# Substitutions in a minibinder against a WGR domain-containing protein

The target was a WGR domain-containing protein from Candidatus Woesearchaeota archaeon.

Target sequence: MPLPSASPPHNLLPFVIFTYSIENLSKTDKVRFYYAIKGRDGKSGIVKEWNIQQLGRAVLLVPESHEHDVRAFLEHWKSAFESRRVWTVGQ

Starting binder: SEEEQKREAKANLIVVLNDLAEDVNYRAIARKYMPKTLSAKSSKEVQKLKDEVLKAAEAVEKALAQ

The two are predicted to dock like this:
Amino acid sequence: MPLPSASPPHNLLPFVIFTYSIENLSKTDKVRFYYAIKGRDGKSGIVKEWNIQQLGRAVLLVPESHEHDVRAFLEHWKSAFESRRVWTVGQ
Amino acid sequence: SEEEQKREAKANLIVVLNDLAEDVNYRAIARKYMPKTLSAKSSKEVQKLKDEVLKAAEAVEKALAQ
Repeated sequence: MPLPSASPPHNLLPFVIFTYSIENLSKTDKVRFYYAIKGRDGKSGIVKEWNIQQLGRAVLLVPESHEHDVRAFLEHWKSAFESRRVWTVGQ
Repeated sequence: SEEEQKREAKANLIVVLNDLAEDVNYRAIARKYMPKTLSAKSSKEVQKLKDEVLKAAEAVEKALAQ
């Protein structure tokens, strides 16, 4: 009788970690950028819209399904960024 | 929860205000709004402060561009 093979814990999901820089933005554009991330009016913001977890200053944990959206967002703002794929528990 | 939303909104605005304080042209905004942010009683109050902060920053930007 075959035994179940060892596997990673269930509920591991694909995410992308983005690290970015906005050093080249004007101070007012940095404020606009911060609000686009977290929402200025309490009704919007890509973190809420795309189920992003902010892991630290300029570090985002993004569901794989929204990787393209975040990449386009950072490209729109002309932010320098890097991304890395990870598997972790989802919430 | 409303308390968690308030705490998160304050933290986000504090990050913005600290960034503004690094630039002498924007430092007065940080000085005016930091006490208001710390004493805010709701996430809705913090959202109104966010609007005021952006409006103030835009005014400084316009003044600098002239």

All structures and binding effects described here were computed rather than measured.

## Q47K

Carrying Q47K, the binder was predicted to bind far worse than the starting sequence, which remained the working design. Binder Gln47, in helix 3, had rested against target Asp41. The mutant could not be placed reliably, but repulsion from nearby target Arg40 was a possible cause.

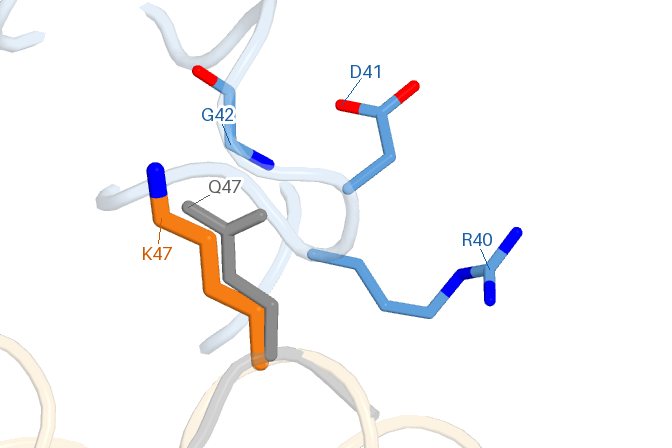
Q47K overlaid on the earlier pose near target Arg40 and Asp41, with the old side chain gray, the new one orange and target residues blue. Here and below, any dashes link polar atoms that lie close in one sampled model; some don't hold up in repeat predictions, and the text doesn't count them.

## L20F

The predicted verdict on L20F was detrimental, and it was dropped. Binder Leu20, in helix 1, had made a hydrophobic contact with target Val31. The mutant's position was uncertain; a rigid ring may have been too bulky there.

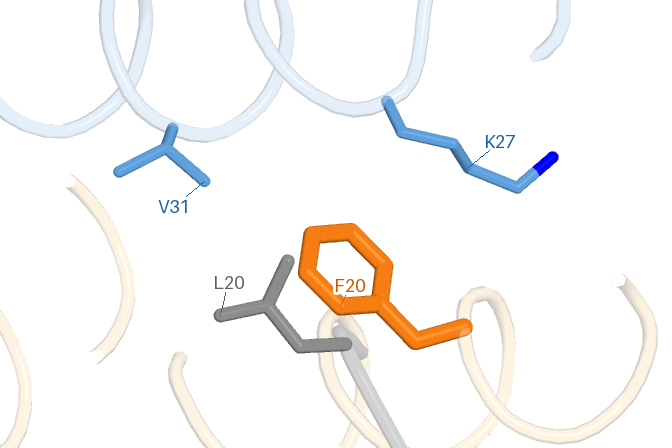
L20F beside target Lys27 and Val31.

## Y26F, L54E and E61D

Against Y26F, L54E and E61D together, the working design held a large predicted advantage. Binder Tyr26 had touched target Lys27, binder Leu54 had covered target Val31 and Tyr35, and binder Glu61 had paired with target Arg32. No dependable complex emerged, and this mutant alone could not apportion the loss.

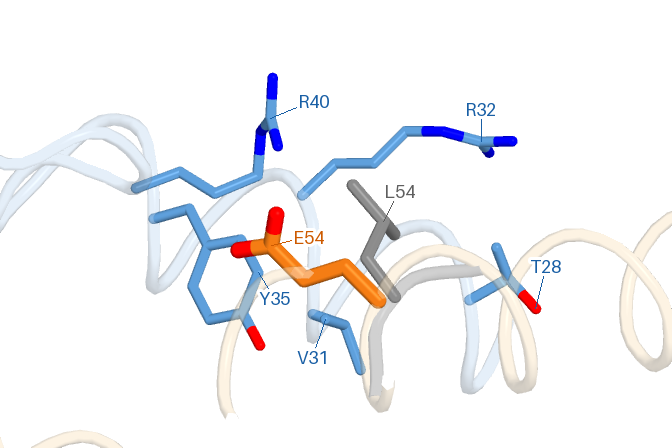
L54E overlaid on the earlier pose near target Val31, Arg32 and Tyr35.

## Y26S, Q47D and K50Y

With Y26S, Q47D and K50Y, predicted binding was impaired, and the set was discarded. Binder Tyr26 and Gln47 had met target Lys27 and Asp41, respectively, while binder Lys50 had hydrogen-bonded to target Tyr35 and Gly39. With the new geometry unresolved, lost packing, charge repulsion and crowding were all plausible.

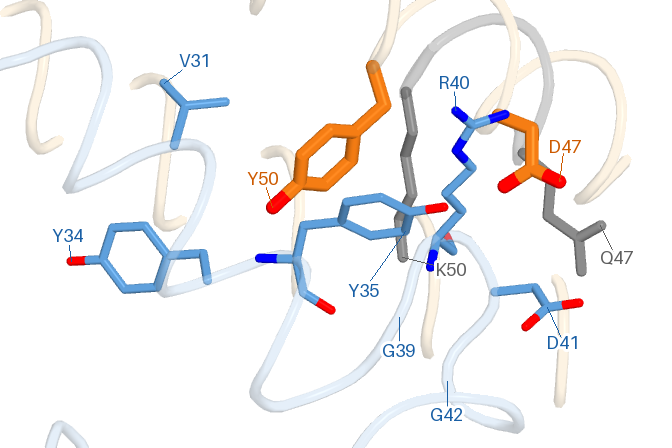
K50Y and Q47D near target Tyr35, Gly39 and Asp41.

## E58K

E58K was computed to be strongly detrimental and was rejected. Binder Glu58, in helix 3, had formed a salt bridge with target Arg32. No reliable pose was found, but reversing the charge probably turned attraction into repulsion.

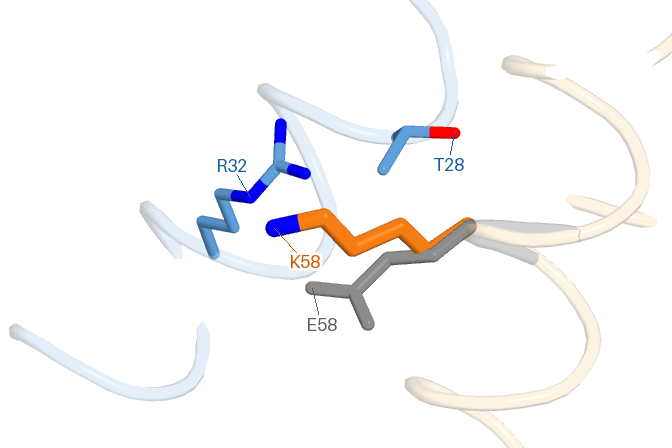
E58K overlaid on the earlier pose near target Thr28 and Arg32.

## E22L, D51N and L54F

The prediction heavily favored the working design over E22L, D51N and L54F combined. Binder Glu22 and Asp51 had formed salt bridges with target Lys27 and Arg40, respectively. The mutant removed both charges and enlarged the residue facing target Val31 and Tyr35. Its placement was uncertain, and no single cause could be assigned.

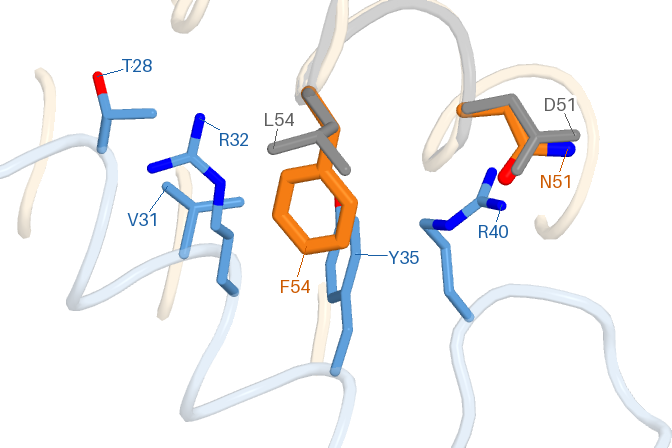
L54F and D51N overlaid on the earlier pose near target Val31, Tyr35 and Arg40.

## L54E

Carrying L54E alone, the binder was greatly impaired in predicted binding, so leucine stayed. The mutant gave no trustworthy complex. Covering target Val31 and Tyr35 with a carboxylate would presumably strip water from a charge while sacrificing hydrophobic packing.

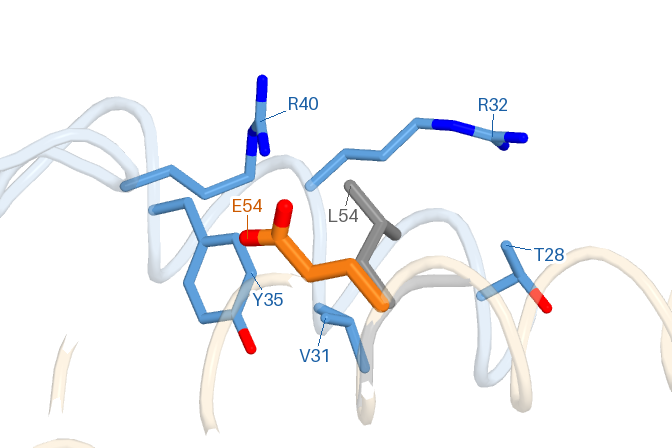
L54E overlaid on the earlier pose near target Val31 and Tyr35.

## E61D

The computed verdict on E61D alone was strongly detrimental, and glutamate was retained. Binder Glu61 had touched target Thr28 and reached target Arg32, despite the like charge of target Asp29 nearby. Although the new contacts were unresolved, aspartate, one methylene shorter, may have been unable to make that salt bridge.

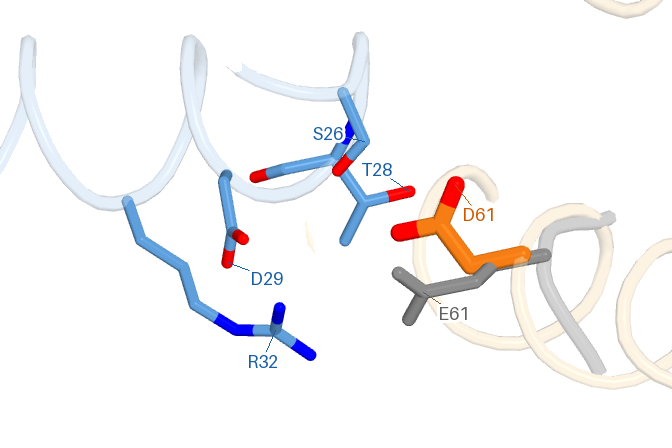
E61D overlaid on the earlier pose near target Thr28, Asp29 and Arg32.

## I14T

Between I14T and the working design, the predicted advantage went to the mutant, which became the new working design. Neither isoleucine nor threonine at this helix 1 position made a persistent contact with the target, so the contacts did not explain the gain.

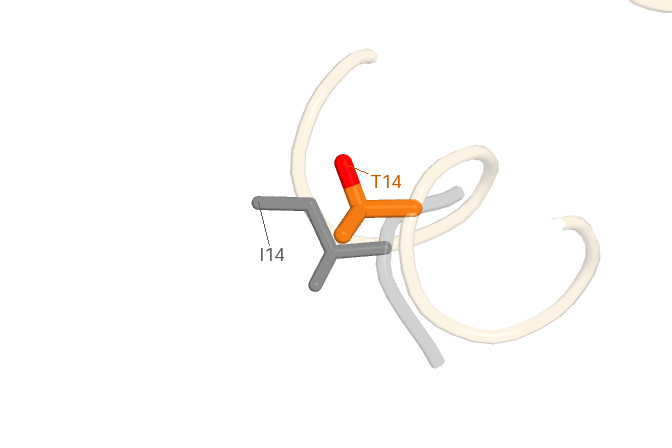
I14T, with no target residue close enough to be drawn.

## E8D, D19R and K50H

With E8D, D19R and K50H, predicted binding was severely impaired, and none was kept. Binder Glu8 and Asp19 had paired with target Lys38 and Lys27, respectively, and binder Lys50 had lain against target Tyr35. The mutant lacked a dependable pose. Arginine facing a lysine may have contributed, but its effect was not isolated.

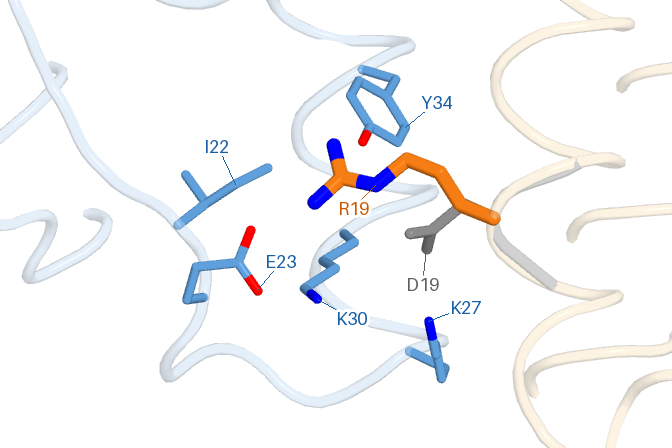
D19R overlaid on the earlier pose near target Lys27, Lys30 and Tyr34.

## N12K, D23W and E61N

Together, N12K, D23W and E61N were predicted to be highly detrimental and were dropped. They put a positive charge near target Lys38, set a bulky ring in place of an acid beside target Lys27, and neutralized a partner of target Arg32. Any of these could have mattered, and no reliable structure distinguished them.

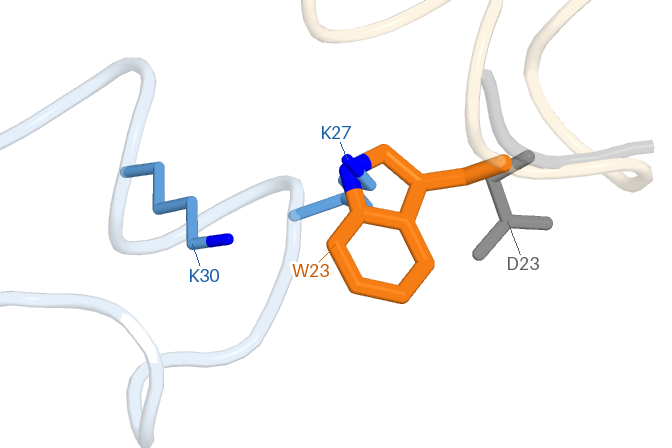
D23W overlaid on the earlier pose near target Lys27 and Lys30.

## V15F

V15F against the working design was a predicted tie, and valine stayed. Binder Val15 had only grazed target Tyr34, whereas phenylalanine lay against target Tyr34 and Arg57. The added contact brought no evident benefit.

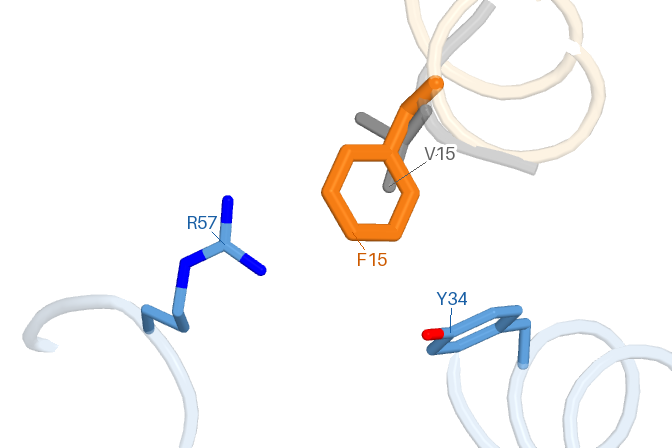
V15F beside target Tyr34 and Arg57.

## D51N

Carrying D51N alone, the binder was essentially unchanged in predicted binding, and the substitution was not adopted. The salt bridge from binder Asp51 to target Arg40 dwindled to a glancing contact. That ion pair apparently contributed little, as is common where water competes for both charges.

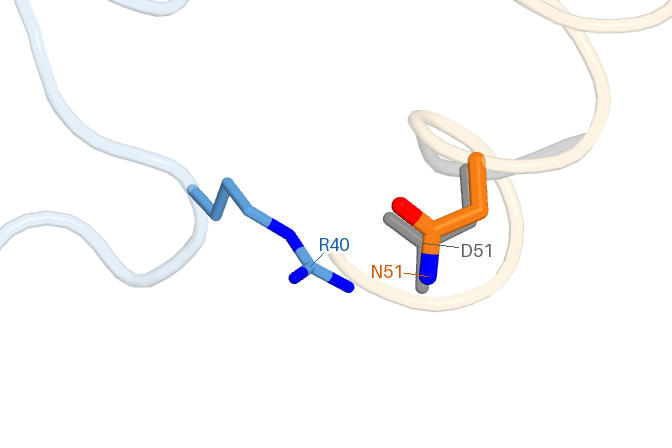
D51N beside target Arg40.

## Q47K with Thr14 in place

Repeated on the design carrying I14T, Q47K was computed to be detrimental and was rejected. Binder Gln47 had touched target Arg40 and Asp41 and hydrogen-bonded to the backbone of that arginine. Lysine kept only the packing against target Arg40, and binder Ala57 lost its packing with target Thr28. The neutral amide seemed better suited to this target loop.

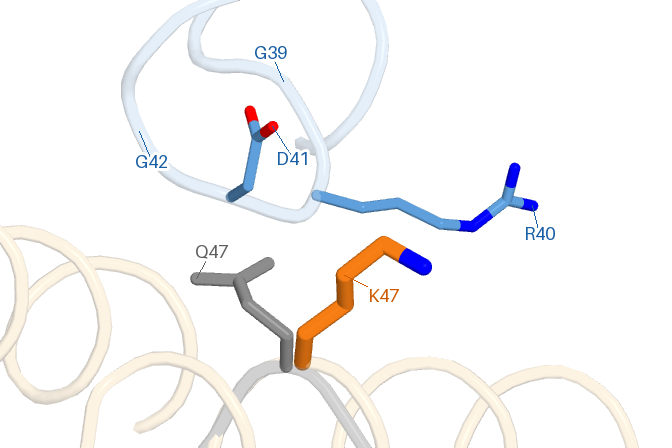
Q47K beside target Arg40 and Asp41.

## L54N

Against L54N, the working design kept a large predicted advantage. Binder Leu54 had covered target Val31 and Tyr35, while the mutant could not be positioned with confidence. Since a neutral polar residue failed as glutamate had, lost hydrophobic packing was the likely common cause.

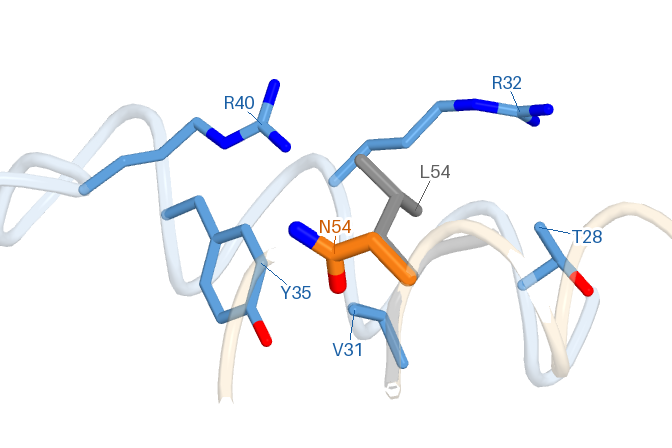
L54N overlaid on the earlier pose near target Val31 and Tyr35.

## D19T

With D19T, predicted binding was about the same, and aspartate remained. Binder Thr19 lost the salt bridge to target Lys27 but preserved the backbone hydrogen bond to it. It also stayed against target Tyr34 and newly touched target Lys30, which may have compensated.

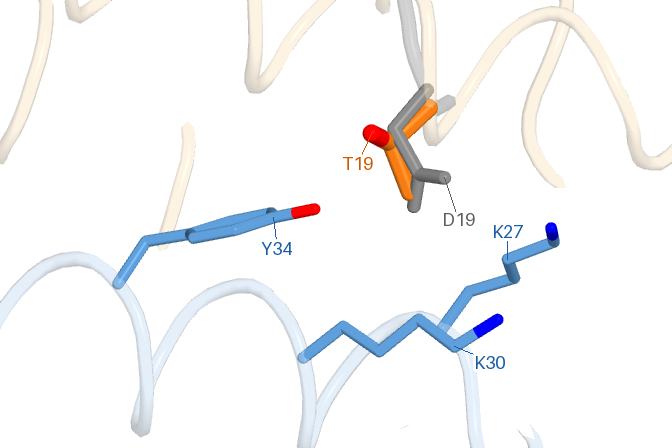
D19T beside target Lys27, Lys30 and Tyr34.

## N12F, V15F and K50A

The predicted verdict on N12F, V15F and K50A was strongly beneficial, and all three entered the working design. Binder Asn12 had touched only target Lys38; phenylalanine nestled among target Tyr34, Tyr35, Lys38, Arg40 and Gly42. Binder Phe15 also met target Tyr34. Binder Ala50 gave up the hydrogen bond to target Gly39, kept its contacts with target Tyr35 and added target Arg40. Elsewhere, binder Glu8 now paired with target Lys43, and binder Ala9 reached target Asp41.

Aromatic rings suit both tyrosines and the long aliphatic stems of basic residues, and the small alanine may have made room for binder Phe12. V15F alone had tied, suggesting that the gain needed at least one of the other substitutions, but neither was tested separately.

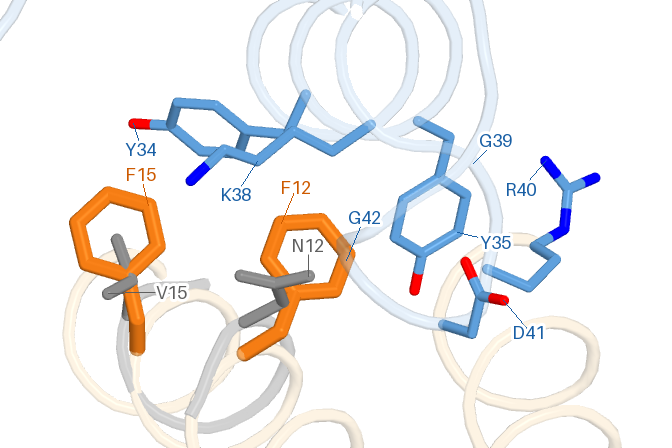
N12F and V15F near target Tyr34, Tyr35, Lys38 and Arg40.

## The final design

The best design carried N12F, I14T, V15F and K50A. It was confidently modelled on the target and predicted to bind far better than the start.

Final sequence: SEEEQKREAKAFLTFVLNDLAEDVNYRAIARKYMPKTLSAKSSKEVQKLADEVLKAAEAVEKALAQ

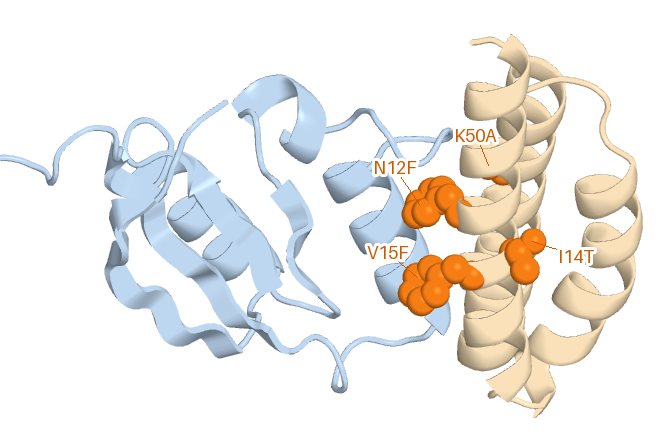
The final complex, with the target pale blue, the binder pale orange and the side chains from N12F, I14T, V15F and K50A as orange spheres.

## What the target wants from a binder

The predictions favored a hydrophobic center over target Val31, Tyr34 and Tyr35, supplied by binder Val16, Leu20 and Leu54. They also favored extending it toward the target's Gly39 to Lys43 loop with binder Phe12, Phe15 and Ala50, supported only as a set. Binder Thr14 helped without a steady target contact.

Around that center, they favored glutamates at binder positions 58 and 61, both reaching target Arg32, and glutamine at 47. The charges of binder Asp19 and Asp51 each appeared dispensable, so salt bridges were not equally valuable.

In the binder, the predictions argued against a polar residue at 54, phenylalanine at 20, lysine at 47 or 58, and a shorter acid at 61.